The starting design is a 94-residue helical minibinder modelled against the bacterial endoribonuclease YoeB.

Target sequence: MTWKIEFSRNTLKDAKKLKSAKLDGNLKELLNILKSNPYEPPYEKLSGNLKGYYSRRINIKHRLVYRVDDNNKTIKILSVWSHYE

Starting design: SKRAKKLKKEALIFLDDYAKDNPDDDDVVAYYRKKARSKLFLRIAKVILRRDPDGSPDVLIQKAFVTATFLPDDEDAVTDAQVESAVGLMLPPP

Here is the predicted structure of the unmutated complex.
Amino acid sequence: MTWKIEFSRNTLKDAKKLKSAKLDGNLKELLNILKSNPYEPPYEKLSGNLKGYYSRRINIKHRLVYRVDDNNKTIKILSVWSHYE
Amino acid sequence: SKRAKKLKKEALIFLDDYAKDNPDDDDVVAYYRKKARSKLFLRIAKVILRRDPDGSPDVLIQKAFVTATFLPDDEDAVTDAQVESAVGLMLPPP
Repeated sequence: MTWKIEFSRNTLKDAKKLKSAKLDGNLKELLNILKSNPYEPPYEKLSGNLKGYYSRRINIKHRLVYRVDDNNKTIKILSVWSHYE
Repeated sequence: SKRAKKLKKEALIFLDDYAKDNPDDDDVVAYYRKKARSKLFLRIAKVILRRDPDGSPDVLIQKAFVTATFLPDDEDAVTDAQVESAVGLMLPPP
């Protein structure tokens, strides 16, 4: 079963940043996992203003933030450059 | 194809609108304009349109731009198999 992946307009800036930092391969690996099974651990469920969203590590500094639309079998990427503080 | 060339034109309009909303992102806009004008963009657009012929232009344009970031910057080094694989990250085969 394969899921579709959609990006928000603002992730274009994020995608360019990942390419420049040579982390595009890390993102590619996560996208392969998500399109196969968006619920495959490890992931973090977010709270507060991002309740209903999930997070996965791209590396030690950055996270992929997304939500899952089960009805349309679509993963909607909110951010690919989210940052731990 | 005519649809792929139309999507390329729509991608350039998309970036003009993006630039209006994001005046500090000149480098981002310039990067993606170069991609949208390339022959590689047409190759990407053809695969995307084959896999999602009914997708909205904005969704397809964003997929095409993100796909381009997964491919080598030297478009002459990009194989058709690499284009198919990169599109496949976001769109299943039809």

All structures and binding effects described here are computed, so they are plausible estimates and not measurements.

Binder helix 4 runs across the site, setting Q62, F65, V66, T69 and F70 against target residues that include F7, R9, L12, A15 and K28. Binder helices 1 and 2 cover the target helix around L12, K13 and K16. The binder's D21, D25, D27 and D73 form salt bridges with target R9, K13, K16 and K19, respectively. In binder helix 5, L89 rests against target K28, and M90 makes a backbone hydrogen bond with the target strand at I5. Each design is compared with the baseline, the best design up to that point, which is initially the starting design.

The first design carries L71N, and the predicted verdict is neutral for binding. This binder loop residue hydrogen bonds to target K19 through its backbone, and asparagine keeps that bond, which may be why the leucine is dispensable. Nearby contacts shift, with binder T69 trading its hydrogen bond to target K19 for packing. The mutation is not kept.

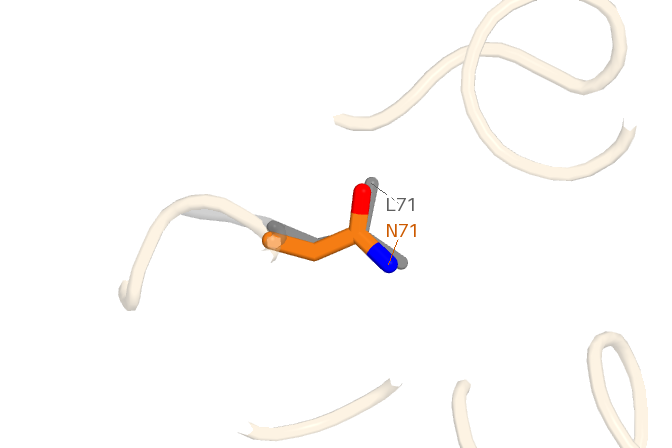
Close-up of L71N, with the old side chain in gray and the new one in orange; target residues, blue in other close-ups, are too distant to be drawn. In every panel, a dashed line is a polar contact in that particular model; only those that persist from model to model count as bonds in the text.

With V28D, the binder is predicted to bind the target far less avidly. In the baseline, this helix 2 valine lies against target K13 and K16, whereas the variant cannot be placed reliably on the target. Although aspartate might seem suited to lysines, the position probably meets their hydrocarbon stems, where a charge would be costly to bury. Valine stays.

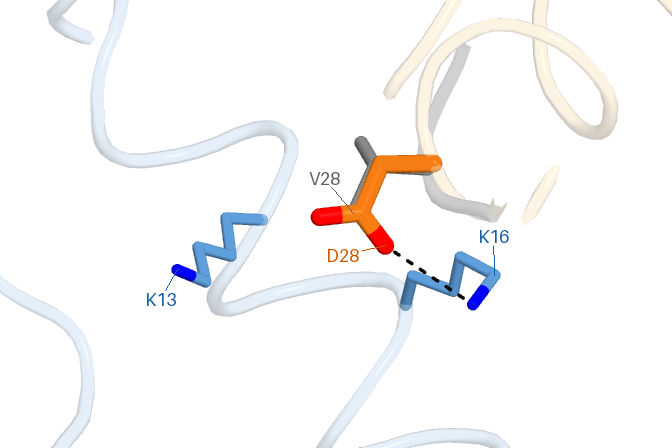
V28D, shown with target K13 and K16.

The Y18W design seems, in the prediction, to bind about as strongly as the baseline. Tyrosine in binder helix 1 only grazes target R9 and K13, while the larger tryptophan settles against both and against target L12. However, the salt bridges from binder D21 to target R9 and from binder D27 to target K16 disappear. The gains and losses may cancel, and the baseline is unchanged.

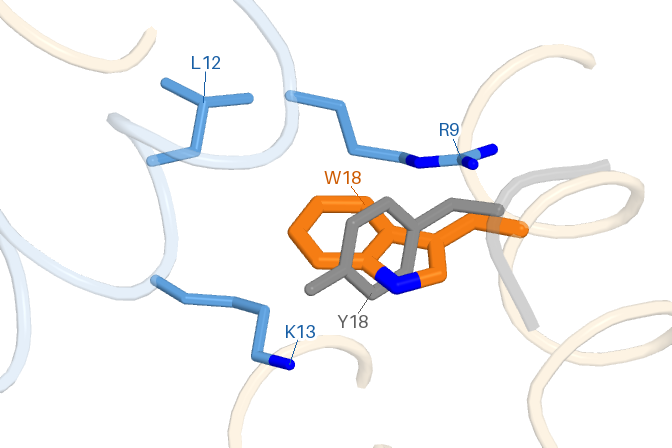
Y18W, shown with target R9, L12 and K13.

L71D appears to impair predicted binding severely. The baseline's backbone hydrogen bond to target K19 cannot be assessed in this design, because no dependable bound arrangement emerges. Since the similarly sized asparagine is tolerated here, the negative charge is the likely problem, perhaps because the binder loop already carries D73 and D74. Leucine is retained.

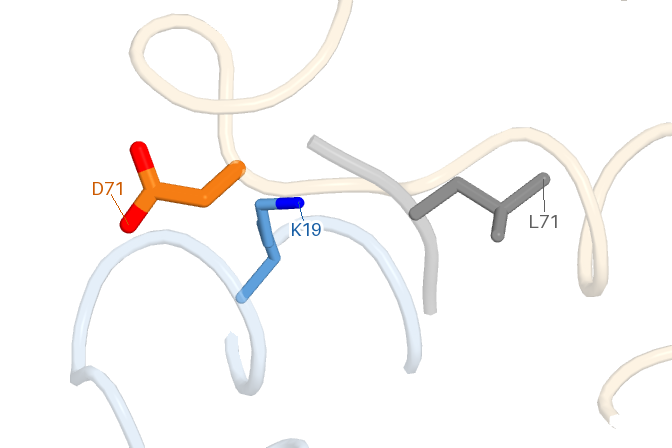
L71D laid onto the baseline's pose, with target K19.

The short version for V66F is no expected change in binding. Valine in binder helix 4 contacts target F7, and phenylalanine extends that reach to target T11, L12 and A15. The ring finds room in this baseline, but its broader contact brings no computed advantage, and it is not carried forward.

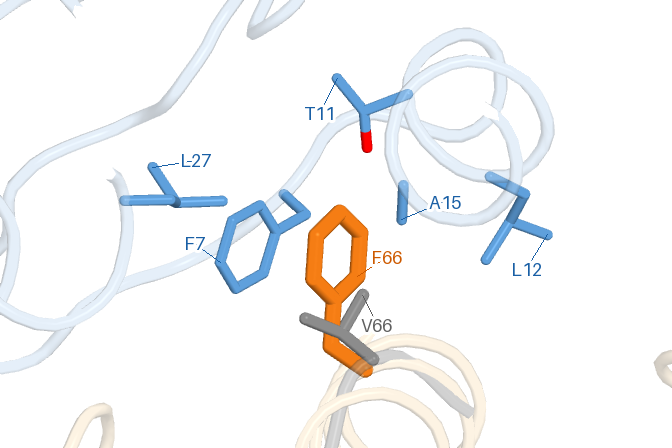
V66F, shown with target F7, T11, L12, A15 and L27.

For D74N, the computed verdict is neutral for binding. Neither aspartate nor asparagine makes a lasting contact with the target from this binder loop position, so its charge seems to matter little. Elsewhere, binder Q62 loses its packing against target R9 without evident cost. The baseline stands.

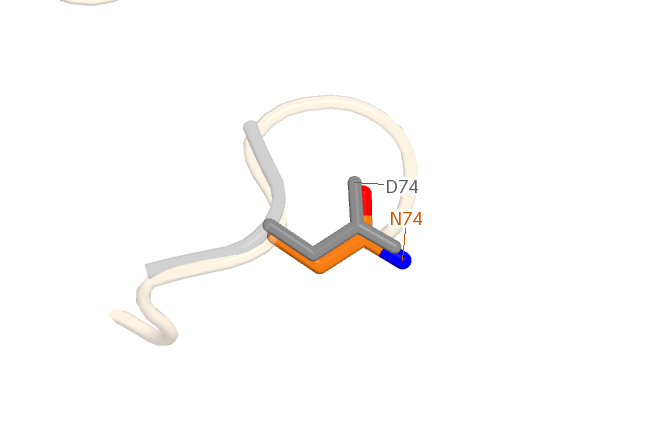
D74N, with no target residue near enough to be drawn.

With Q62L, the modelled binder may well bind the target more avidly. Glutamine in helix 4 lies against target R9 and hydrogen bonds to its backbone. Leucine gives up that bond but fits against target F7, S8, R9 and L12. In addition, binder Y18 reaches target L12, and the backbone of binder F70 gains a hydrogen bond to target K28. A nonpolar side chain plausibly suits the greasy surface of target F7 and L12 better than an amide, which must shed water to sit there. Q62L enters the baseline.

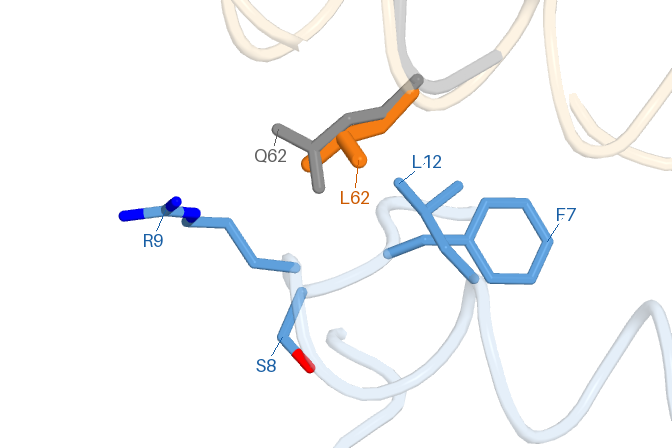
Q62L, shown with target F7, S8, R9 and L12.

The D27E design is predicted to bind about as strongly as the new baseline. Aspartate in binder helix 2 forms a salt bridge with target K16, while the longer glutamate only brushes that lysine. This suggests that the bridge contributes little, as is common for charge pairs exposed to water. Aspartate stays.

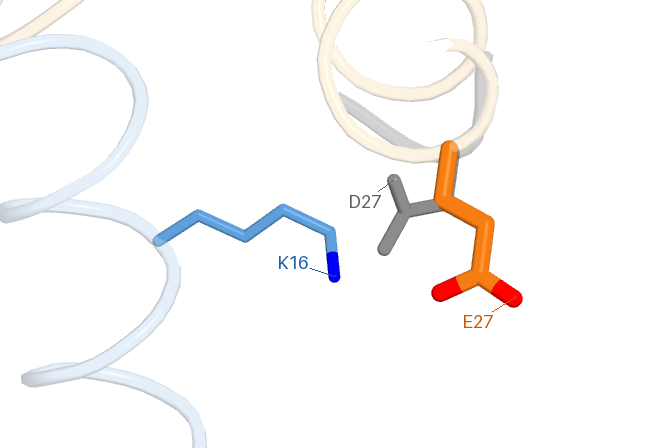
D27E, shown with target K16.

M90Q appears to have no effect on predicted binding. Like methionine, glutamine at this helix 5 position lies against target I5 and F7 and keeps the main-chain hydrogen bond with I5, a bond that needs no particular side chain. Binder K63 gains a hydrogen bond to the backbone of target I5, while binder Y18 and L62 lose contact with target L12 and F7, respectively. The mutation is not adopted.

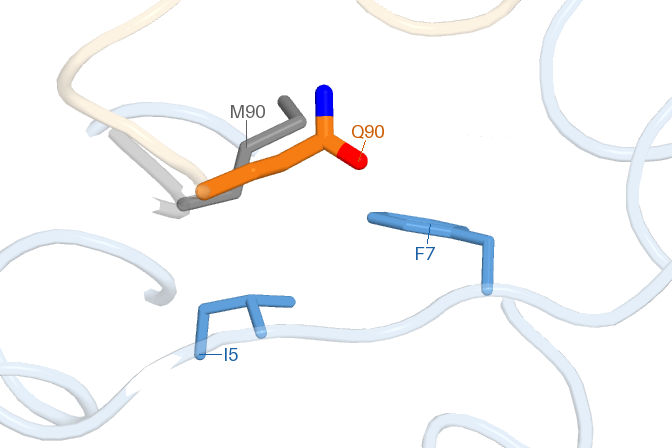
M90Q, shown with target I5 and F7.

For F70L, the prediction in short is much better binding. Phenylalanine in binder helix 4 sits against D24, L27, K28 and L31 of a target helix. Leucine no longer reaches L31 but keeps the rest, including the backbone hydrogen bond to K28. Binder L89 now meets target L31, binder K63 meets target F7, and binder T69 leans on target K19, although binder L62 slips off target R9. One reading is that the smaller side chain lets the surrounding surfaces seat more closely. F70L joins Q62L in the baseline.

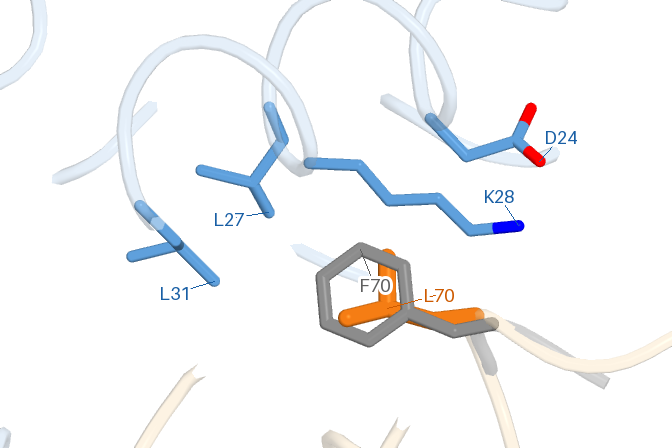
F70L, shown with target D24, L27, K28 and L31.

The next design carries F65L, and its predicted effect on binding is neutral. Both side chains rest on target L12 from binder helix 4, and no other contact changes. An aromatic ring therefore seems unnecessary for covering this leucine. The baseline keeps phenylalanine.

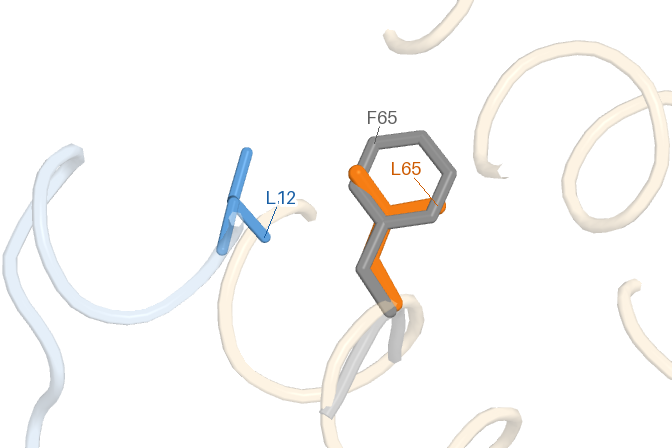
F65L, shown with target L12.

With T69Y, the binder is expected to bind less avidly. Threonine in helix 4 fits against target A15 and K19. Tyrosine keeps these contacts, reaches target D24 and hydrogen bonds to the backbone of target A15, while binder V28 and Y31 also gain contacts. Against this, binder L70 loses target D24, binder L71 loses its hydrogen bond to target K19, and binder L89 loses target L31. The large ring may win its contacts by displacing more useful ones. Threonine stays.

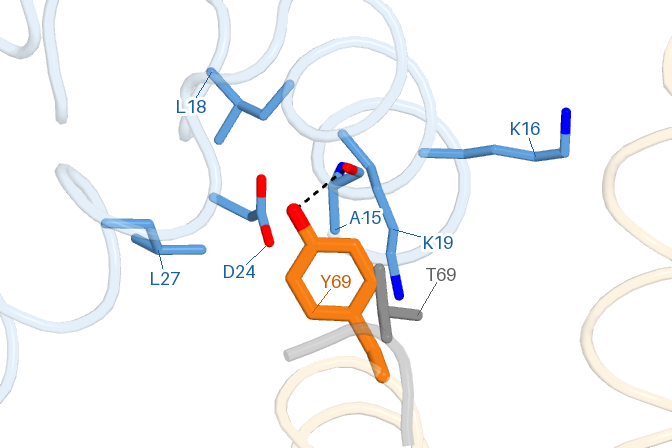
T69Y, shown with target A15, K16, L18, K19, D24 and L27.

The L89F design seems, as modelled, to bind far less strongly than the baseline. At this helix 5 position, leucine and phenylalanine both contact target K28, L31 and N32, and the only loss is between binder K63 and target F7. The contacts alone do not explain so large a drop, though a rigid ring may fit this helix face poorly. The mutation is dropped.

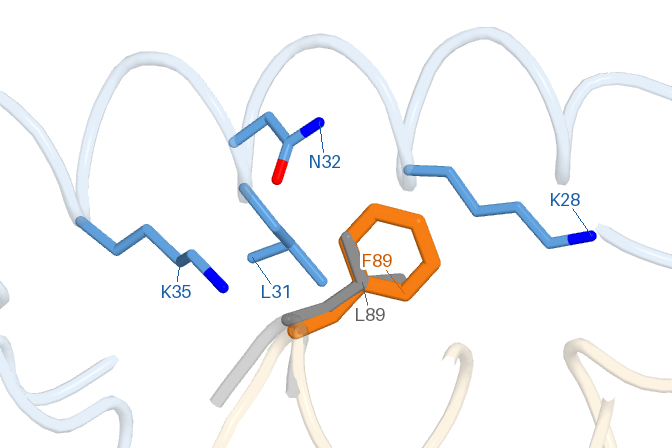
L89F, shown with target K28, L31, N32 and K35.

V66F, now made in the baseline carrying Q62L and F70L, appears to impair predicted binding. The ring keeps valine's contact with target F7 and adds target T11 and A15. Binder L62 regains target R9, but binder F14 loses it, and binder K63 loses target F7. The same mutation is neutral in the starting design, so the altered helix 4 may leave less room for bulk between positions 62 and 70. Which of the two earlier mutations is responsible is unresolved. Valine stays.

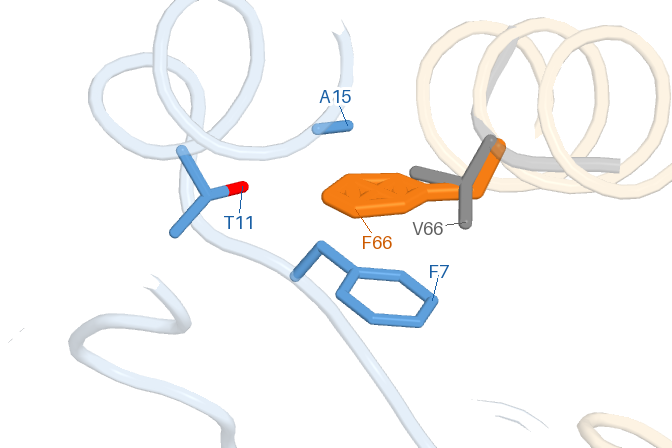
V66F, shown with target F7, T11 and A15.

In brief, L62I likely leaves computed binding unchanged. Isoleucine keeps leucine's contacts with target F7 and S8 and exchanges target L12 for R9. Binder F14 and K63 lose touch with target R9 and F7, respectively. The site seems to accept either aliphatic side chain of this size, and leucine remains in the baseline.

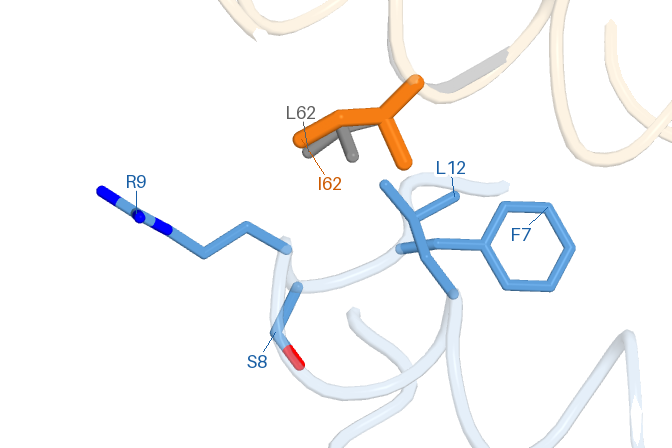
L62I, shown with target F7, S8, R9 and L12.

For L62F, the predicted verdict is strongly destabilizing for binding. Phenylalanine touches target F7, S8 and L12 as leucine does and adds target R9, while binder K63 loses target F7. These small shifts do not account for the result. Taken with glutamine and isoleucine at this position, it suggests a need for a side chain that is both nonpolar and moderate in size. The baseline is unchanged.

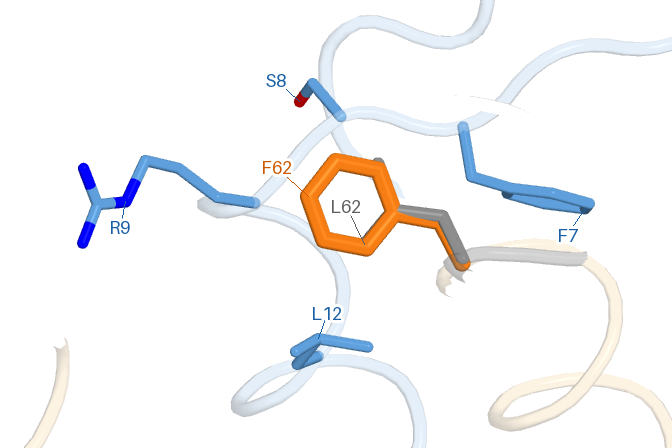
L62F, shown with target F7, S8, R9 and L12.

With F65W, the binder is predicted to bind much less avidly. Tryptophan contacts target L12 just as phenylalanine does, so the contacts offer no explanation. Because the smaller leucine is tolerated, the indole may simply be too large for this part of the interface. The mutation is not kept.

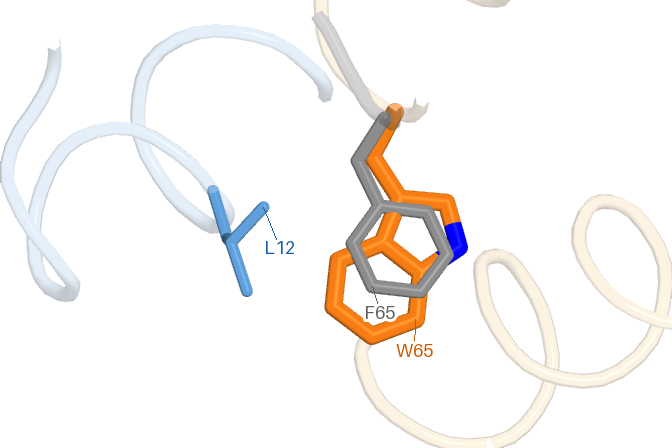
F65W, shown with target L12.

The K63N design seems, in the prediction, to bind more strongly than the baseline. Lysine in binder helix 4 lies along E6 and F7 of the target strand, whereas asparagine only skims target I5, E6 and F7. Elsewhere, binder D52 forms a salt bridge with target K4, and binder L62 regains target R9. The benefit may thus be indirect, with removal of a long, positive side chain letting nearby parts of the binder settle against the target. K63N is carried forward.

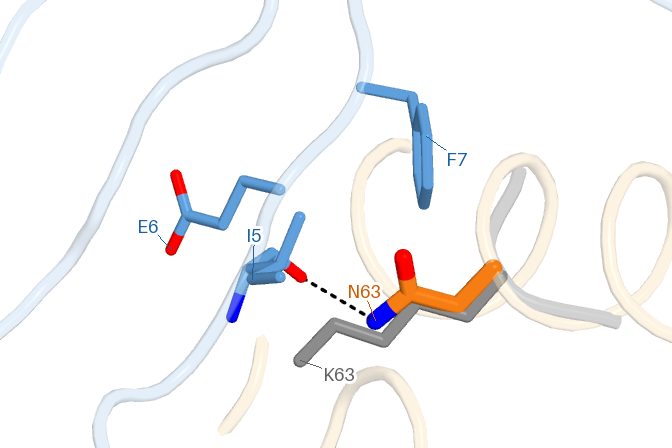
K63N, shown with target I5, E6 and F7.

F65R appears to impair modelled binding greatly. Arginine still reaches target L12, and binder V28 gains a contact with target K16, so no lost contact accounts for the drop. A likely cause is the placement of a long, charged side chain against a nonpolar spot that accepts phenylalanine or leucine. Phenylalanine stays.

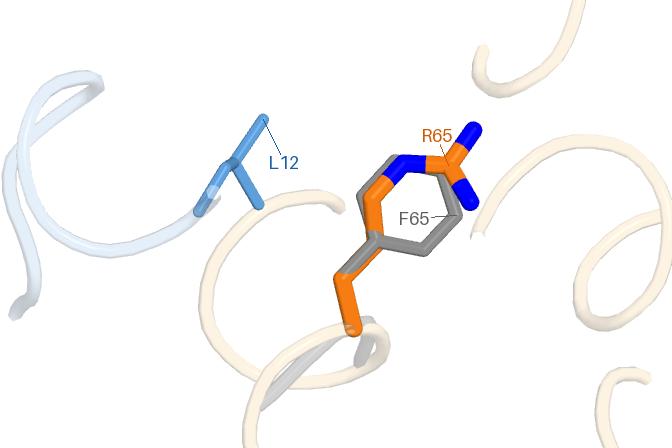
F65R, shown with target L12.

The best design of the series combines Q62L, F70L and K63N, all in helix 4. It is predicted to bind far better than the starting design, and its interface is modelled with confidence.

Final design: SKRAKKLKKEALIFLDDYAKDNPDDDDVVAYYRKKARSKLFLRIAKVILRRDPDGSPDVLILNAFVTATLLPDDEDAVTDAQVESAVGLMLPPP

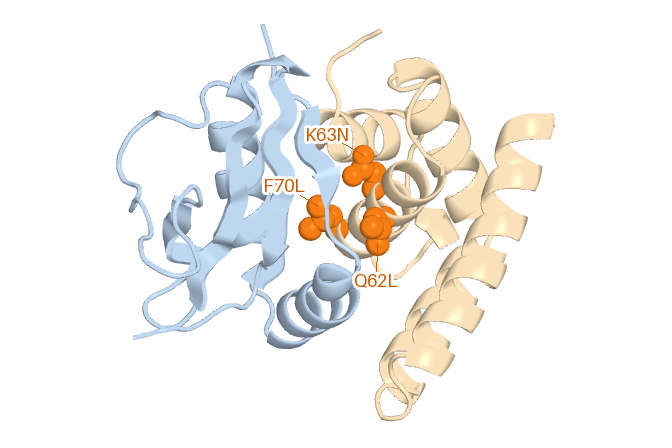
The whole final complex, with the target in pale blue, the binder in pale orange and the side chains that differ from the starting design as orange spheres.

The predictions favor a binder that lays moderately sized nonpolar side chains across target F7 and L12 and along the target helix from D24 to L31. Binder helix 4 carries much of this interface. It does best with leucine or isoleucine at 62, asparagine over lysine at 63, phenylalanine or leucine at 65, valine at 66, threonine at 69 and leucine at 70. Binder V28 and L89 extend the nonpolar contact from helices 2 and 5. Binder positions 71 and 90 hydrogen bond through their backbones and tolerate a neutral amide side chain. Around this core, binder aspartates pair with target K4, R9, K13, K16 and K19, although the K16 bridge, at least, appears dispensable.

The predictions disfavor larger aromatic side chains at binder positions 62, 65, 69 and 89, and at 66 once L62 and L70 are present. They also disfavor aspartate at 28 or 71, despite the nearby target lysines, and arginine at 65. On this surface, predicted binding seems to depend more on how well a side chain fits among its neighbors than on how much of the target it touches.